Client: What are the two sequences?

Consultant: The target, a DUF3253 domain-containing protein from Ruficoccus, or possibly one domain of it: MDEAKMRRVIFGVTRERGESGTACPSDAARKISPYKWRALMPQIIGAARRMAADGEIVMVQNGQPVDPATAKGAFRLRLPPGKF

The starting nanobody: QVQLQESGGGLVQAGGSLRLSCAKSGRTDIVNTMGWFRQAPGKEREFVAAIMLSIGFTNYADSVKGRFTILRDKGMNTAYLQMNSLEPEDTAVYYCAARPRGVIGIDEYAFWGQGTQVTVSS

Here is the predicted structure of the unmutated complex.
Amino acid sequence: MDEAKMRRVIFGVTRERGESGTACPSDAARKISPYKWRALMPQIIGAARRMAADGEIVMVQNGQPVDPATAKGAFRLRLPPGKF
Amino acid sequence: QVQLQESGGGLVQAGGSLRLSCAKSGRTDIVNTMGWFRQAPGKEREFVAAIMLSIGFTNYADSVKGRFTILRDKGMNTAYLQMNSLEPEDTAVYYCAARPRGVIGIDEYAFWGQGTQVTVSS
Repeated sequence: MDEAKMRRVIFGVTRERGESGTACPSDAARKISPYKWRALMPQIIGAARRMAADGEIVMVQNGQPVDPATAKGAFRLRLPPGKF
Repeated sequence: QVQLQESGGGLVQAGGSLRLSCAKSGRTDIVNTMGWFRQAPGKEREFVAAIMLSIGFTNYADSVKGRFTILRDKGMNTAYLQMNSLEPEDTAVYYCAARPRGVIGIDEYAFWGQGTQVTVSS
């Protein structure tokens, strides 16, 4: 699947949660494929981690930003602080 | 290490249009977001618009939404601010700004241009 499209959908679902909210990576997968979203999860999670490494989005665990290079386990997504 | 150069400011009558340009140079590969801010005399600097260069997503201050459009060129070294339906309240010095790529903790604009004056006459 196109990397740019995945990133646009990931950012889009995150933006829908507002400046102070968070989204799950599965929200992006479900938007792309409501019936096959589980199969997309590895690609979506990978794209989200790459976006976080690039500073396009923030990975959050337990309400706190985490480092995409080292964080393990499930995470949520938030808009970058400021006016991005 | 990143230099920003604005151009395109000037005097325009209310209802008119202007397009601002901002060229980045130097270590441009470290920039992931470009934006515009403005400061009117006696006021604090305020956010106007921003664009994430790689994915093209934009954000706008409510006061300019629908009237201003931020754009980037294909090479991603230039951002533009198309300003339509200008009002006297848009009069300000407009600053280009850039935010570097990075992981958590890099969340503010680190590079700034010198500013370009926009004056909207009634």

Client: Where does the nanobody sit?

Consultant: Its CDR2 lies against the target helix carrying Arg7, Arg8, Phe11 and Arg15, while CDR1 and CDR3 meet the target's Asp54 and Gly55. Several binder residues surround Lys83 and Phe84, which end the target chain. Numbering is sequential along each chain, with no antibody scheme. All structures and outcomes here are predictions, unsupported by affinity measurements. Each mutant is compared with the template, the best design so far.

Client: What does F57I/R99E do? Binder Phe57, in CDR2, rests on target Arg8, Phe11 and Gly12. Arg99, in CDR3, touches target Phe84 and hydrogen-bonds to its backbone.

Consultant: The mutant is predicted to bind more weakly and is set aside. It has no reliable pose. Isoleucine offers the helix less surface, and glutamate reverses a charge near the target's terminal carboxylate, so either could be responsible.

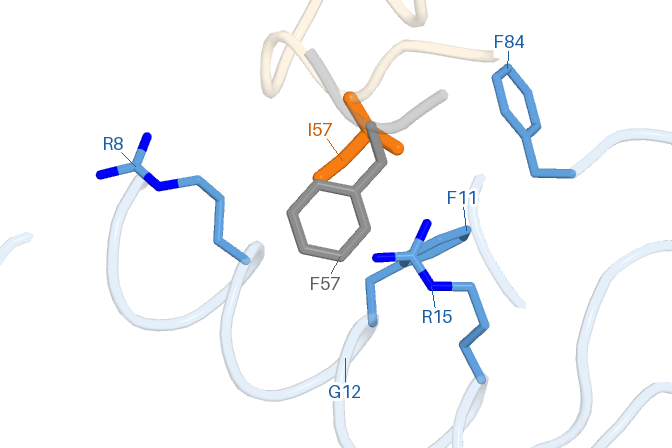
F57I, with the old side chain gray, the new one orange, and target Arg8, Phe11, Gly12 and Arg15 among the blue residues. The close-ups each come from a single predicted structure, whose polar contacts are dashed; a bond that most other predictions lack is treated as absent in the text.

Client: And N59H/Y109S? Asn59, in CDR2, touches target Phe84, and Tyr109, in CDR3, hydrogen-bonds to the backbone of target Lys83.

Consultant: Predicted binding is about the same, so the template stays. His59 lies against Lys83, and Ser109 makes no lasting contact. Binder Phe37 and Ala97 reach Phe84 as Met52 leaves it, and binder Phe57 meets target Arg15 as Thr58 loses its bond there. These exchanges may balance out.

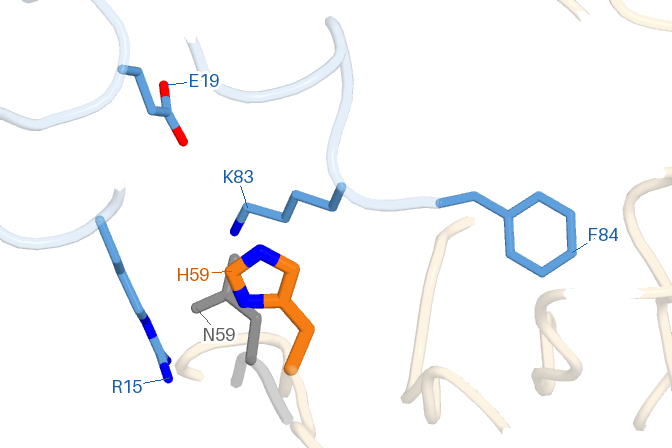
N59H near target Arg15, Glu19, Lys83 and Phe84.

Client: How about N59E/I104R? Asn59 touches target Phe84, and Ile104, in CDR3, covers target Val66, Asp67 and Pro68.

Consultant: Weaker binding is predicted, with no trustworthy pose, and both are dropped. Each puts a charge against a largely nonpolar surface, which may be costly, though their effects can't be separated.

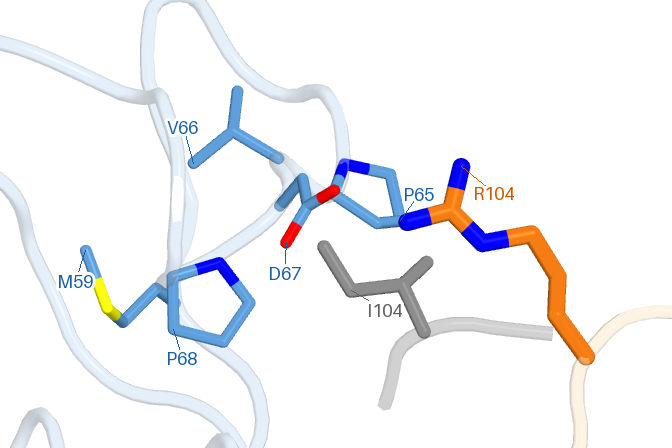
I104R laid onto the template's pose, near target Val66, Asp67 and Pro68.

Client: Take M52W/R99F/R101N. Met52, in CDR2, sits among target Phe11, Glu56 and Phe84. Arg99 bonds to Phe84, and Arg101, in CDR3, grazes target Asp54.

Consultant: This one is predicted to bind much more weakly and is discarded. Its placement is uncertain. Tryptophan may be too bulky for the space a flexible methionine fills, and phenylalanine lacks arginine's hydrogen-bonding side chain.

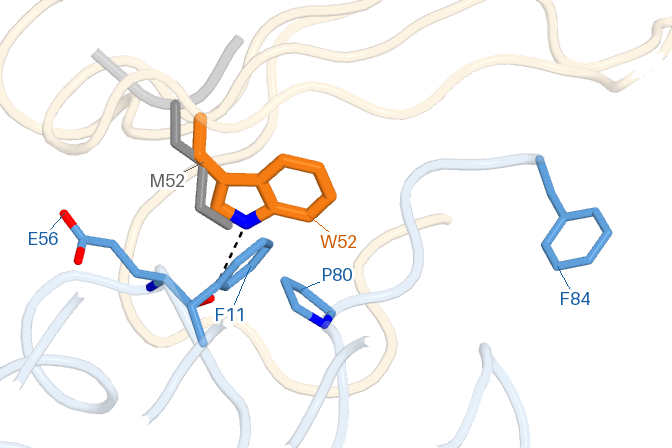
M52W among target Phe11, Glu56, Pro80 and Phe84.

Client: What about N32Q? Asn32, in CDR1, hydrogen-bonds to the backbone of target Asp54 and Gly55.

Consultant: It is predicted to bind more tightly and becomes the template. Gln32 lies against target Glu56 in place of those bonds, and binder Ile104 gains target Val58. The extra methylene probably extends the polar side chain's reach and lets the neighboring loops settle differently.

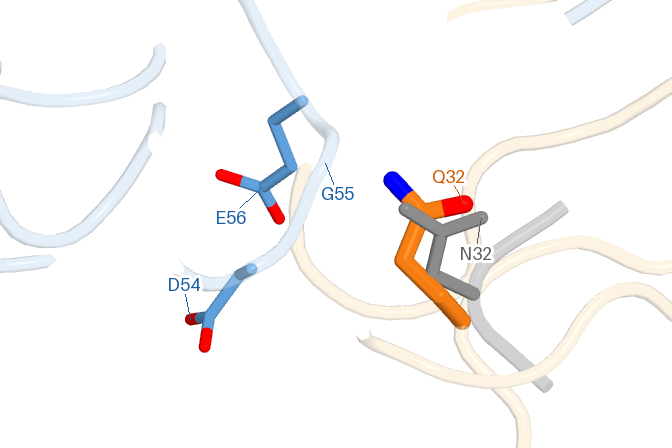
N32Q beside target Asp54, Gly55 and Glu56.

Client: And I104V? In this template, Ile104 touches target Gly55, Val58, Pro80 and Pro81.

Consultant: The prediction is essentially unchanged, and the template is retained. Val104 keeps only Gly55, which suggests that isoleucine's additional reach contributes little here.

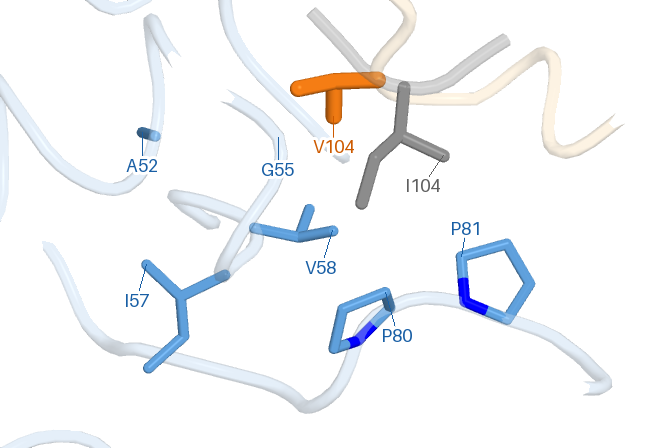
I104V near target Gly55, Val58, Pro80 and Pro81.

Client: What happens with I55V/I104V/Y109H? Ile55, in CDR2, contacts target Arg7, Arg8, Phe11 and Glu56. Ile104 is as before, and Tyr109 bonds to the backbone of target Lys83 and Phe84.

Consultant: Tighter binding is predicted, and all three enter the template. Val55 keeps Arg7 and Phe11, Val104 touches Gly55, Val58 and Pro81, and His109 has no stable contact. Binder Phe37 and Phe47 close on Phe84 as Met52 and Asn59 release it. Asn59 bonds to the Lys83 backbone, while Arg99 loses a bond to Gly55. The target's tail may sit better against these framework rings. I104V alone made no difference, so the gain probably involves the other substitutions.

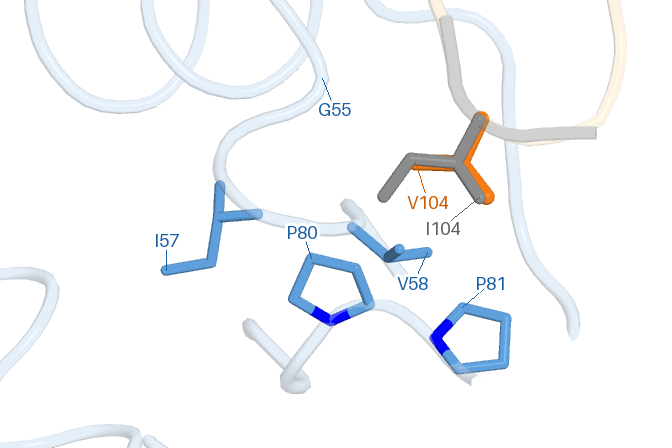
I104V in this mutant, near target Gly55, Val58, Pro80 and Pro81.

Client: Consider T33H/A97L/G102R. Thr33, in CDR1, and Ala97, in CDR3, both touch target Phe84. The backbone of binder Gly102 bonds to that of target Ala53, Asp54 and Gly55.

Consultant: Predicted binding is far weaker, no dependable pose emerges, and the template stands. All three add bulk, which could crowd Phe84 or push the paired backbones apart.

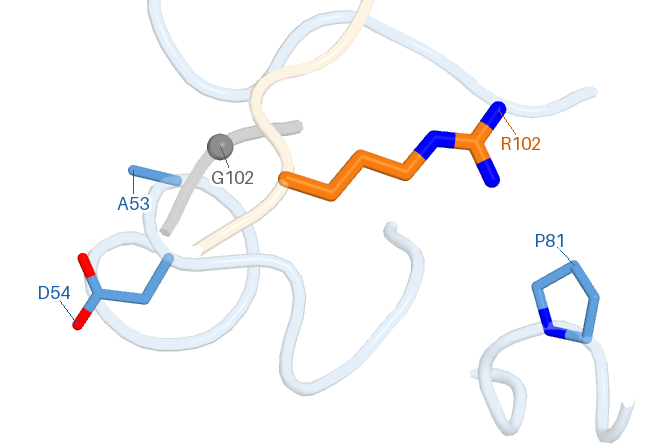
G102R near target Ala53, Asp54 and Pro81.

Client: What does V55G do? Val55 lies on target Arg7 and Phe11.

Consultant: That single substitution is predicted to bind much more weakly, without a credible pose, so valine stays. Glycine removes the nonpolar cover over Phe11 and may loosen CDR2. Since isoleucine and valine both serve, a branched hydrophobic side chain seems to matter.

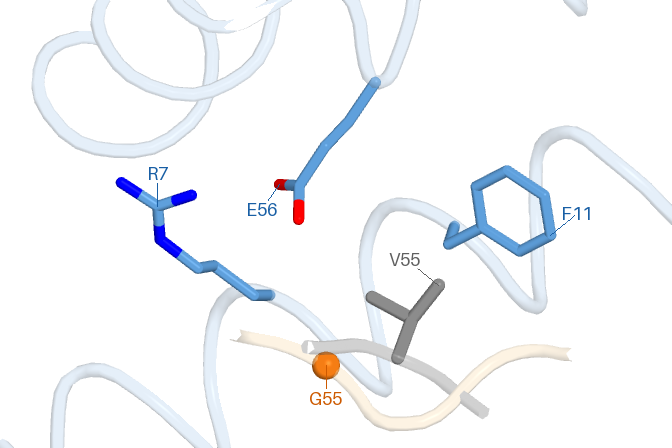
V55G beside target Arg7, Phe11 and Glu56.

Client: And F57L? Phe57 now rests on target Phe11 and Arg15.

Consultant: The model predicts much weaker binding, and phenylalanine is kept. Leu57 still touches Phe11 but misses Arg15, and binder Val103 loses its backbone bond to target Ala53. A flat ring can lie against both an aromatic and an arginine, so hydrophobicity alone seems insufficient. That fits the earlier mutant containing F57I.

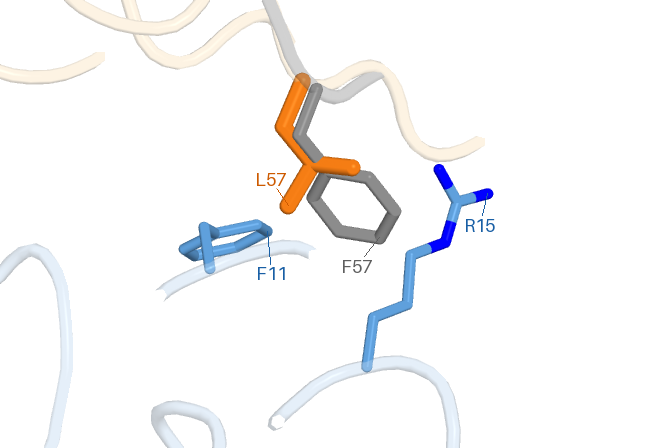
F57L beside target Phe11 and Arg15.

Client: How does G35Y/V103I fare? Gly35, in CDR1, just brushes target Phe84. Val103, in CDR3, touches target Ala53 and Pro68 and bonds backbone to backbone with Ala53.

Consultant: It is predicted to bind far more weakly and isn't carried forward. Tyr35 bonds to the Phe84 backbone, and binder Met52, Val55 and Asn59 add contacts. But Phe37 and Phe47 lose Phe84, Gln32 loses a bond to target Gly55, and Ile103 merely skims Gly55. The new contacts apparently cannot repay the disrupted ones.

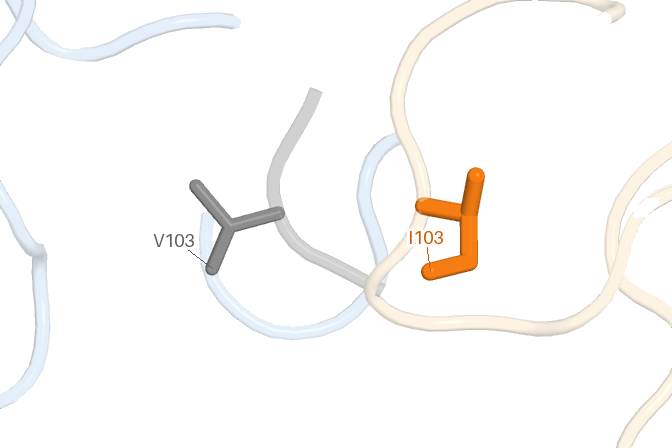
V103I with the old binder laid onto the new pose, and no target residue close enough to draw.

Client: What about V55P/F57R? Val55 covers target Arg7 and Phe11, and Phe57 covers Phe11 and Arg15.

Consultant: Binding is expected to be much weaker, with the pose unresolved, so neither is adopted. Proline may distort CDR2, while arginine brings positive charge to an arginine-rich helix.

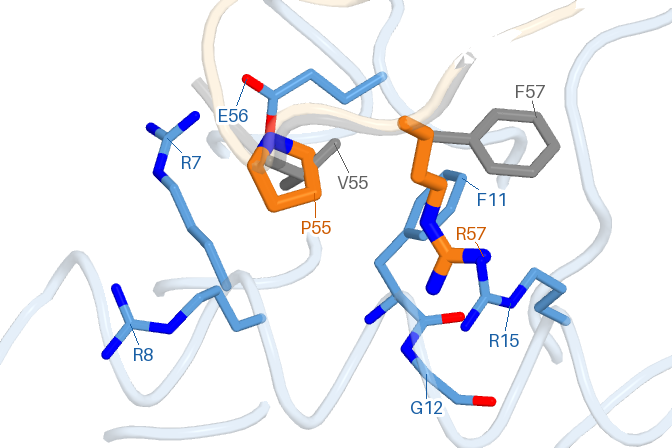
V55P/F57R laid onto the template's pose, near target Arg7, Arg8, Phe11 and Arg15.

Client: And G35N/A97V? Gly35 brushes target Phe84, and Ala97 sits against it.

Consultant: The pair is predicted to bind far more weakly and is left behind. No pose is convincing. Every mutant enlarging either position has fared poorly, suggesting that Phe84 needs the room, although none tests one position alone.

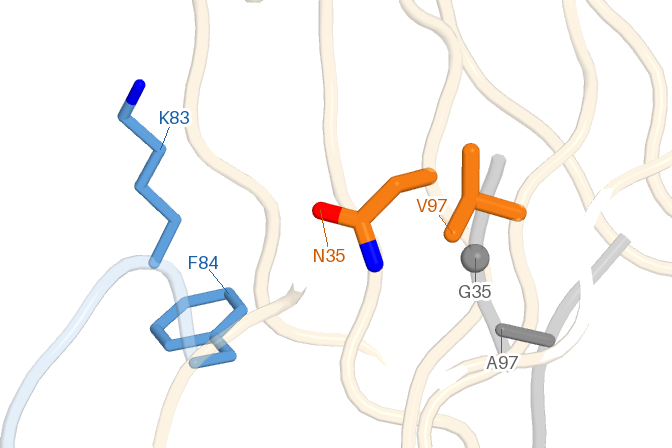
G35N/A97V near target Lys83 and Phe84.

Client: Take Q32N/V104I/D107E. Gln32 touches target Glu56 and bonds to the Gly55 backbone. Val104 touches target Gly55, Val58 and Pro81, and Asp107, in CDR3, has no lasting contact.

Consultant: The prediction is for weaker binding, so the template holds. Asn32 bonds to the backbone of target Asp54 instead, Ile104 lacks Val58, and Glu107 stays free. Binder Val103 loses both its bond and its packing with target Ala53. Shortening residue 32 is a plausible cause, given N32Q, but it isn't isolated here.

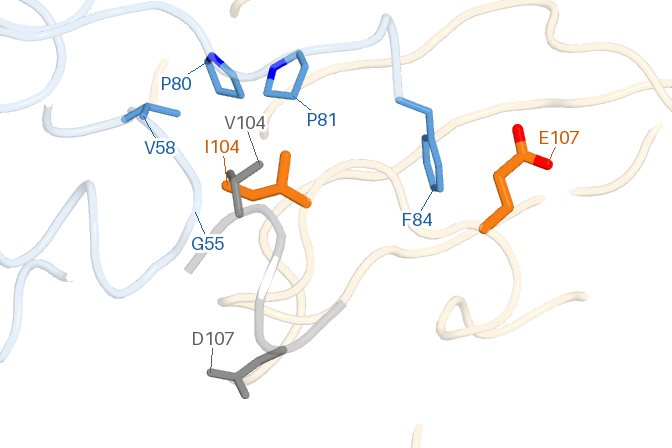
V104I/D107E near target Gly55, Val58, Pro80 and Pro81.

Client: What does R99Y/V103F/I106F do? Arg99 touches and bonds to target Phe84, Val103 holds target Ala53 and Pro68, and Ile106, in CDR3, grazes target Asp67.

Consultant: Much weaker binding is predicted, and the mutant, which can't be placed reliably, is dropped. Three new rings may overfill CDR3's close fit, though the blame can't be divided.

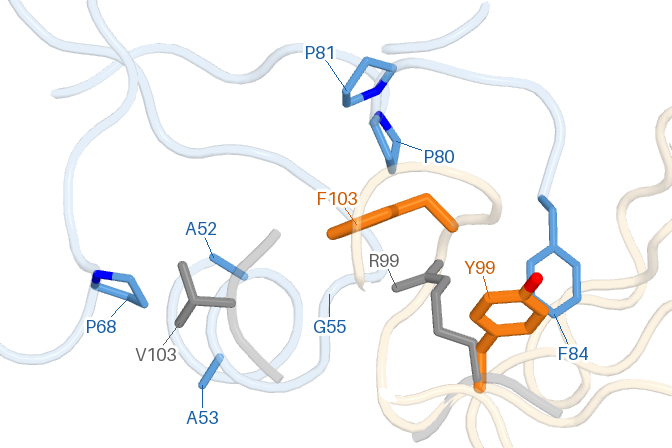
R99Y/V103F laid onto the template's pose, near target Ala53, Pro68, Pro81 and Phe84.

Client: And T58Q/D107H? Neither Thr58, in CDR2, nor Asp107 keeps a contact with the target in this template.

Consultant: This mutant is predicted to bind more tightly and becomes the template. Neither new side chain holds the target either, so the contacts don't explain the gain.

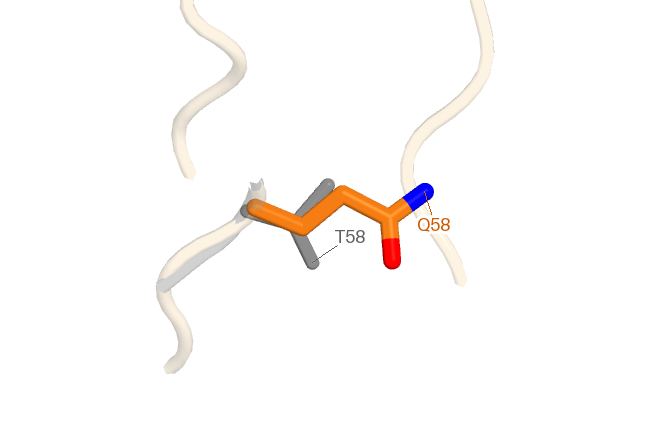
T58Q, with no target residue close enough to draw.

Client: Which design is best overall?

Consultant: That one, which carries N32Q/I55V/T58Q/I104V/D107H/Y109H. It is predicted to bind much more tightly than the starting nanobody, with a confidently modelled interface: QVQLQESGGGLVQAGGSLRLSCAKSGRTDIVQTMGWFRQAPGKEREFVAAIMLSVGFQNYADSVKGRFTILRDKGMNTAYLQMNSLEPEDTAVYYCAARPRGVVGIHEHAFWGQGTQVTVSS

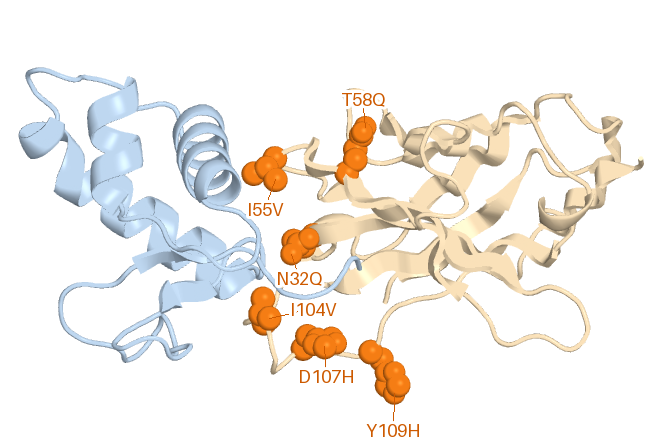
The final complex, with the target pale blue, the binder pale orange and the side chains that differ from the start as orange spheres.

Client: What does this target want from a binder?

Consultant: The predictions favor three things. The first is nonpolar cover for target Phe11: flexible Met52, a branched side chain at binder position 55, and an aromatic ring at 57 that also reaches target Arg15.

The second is a pocket for target Phe84, lined by binder Thr33, Phe37, Phe47, Ala50, Ala97 and Arg99, with Gly35 leaving room. Beside it, target Lys83 hydrogen-bonds with binder Asn59 and the Tyr60 backbone, and forms a salt bridge with Asp62.

The third is a close fit along target Ala53 to Glu56. Binder Gln32 supplies polar reach, Gly102 and Val103 pair backbone to backbone, and valine or isoleucine at 104 lies over target Gly55 and Pro81.

The predictions argue against stripping the side chain at 55 or the ring at 57. From combined substitutions only, they also caution against bulk at 33, 35, 52, 97, 102 and 103, replacing Arg99, and putting charge at 57 or 104.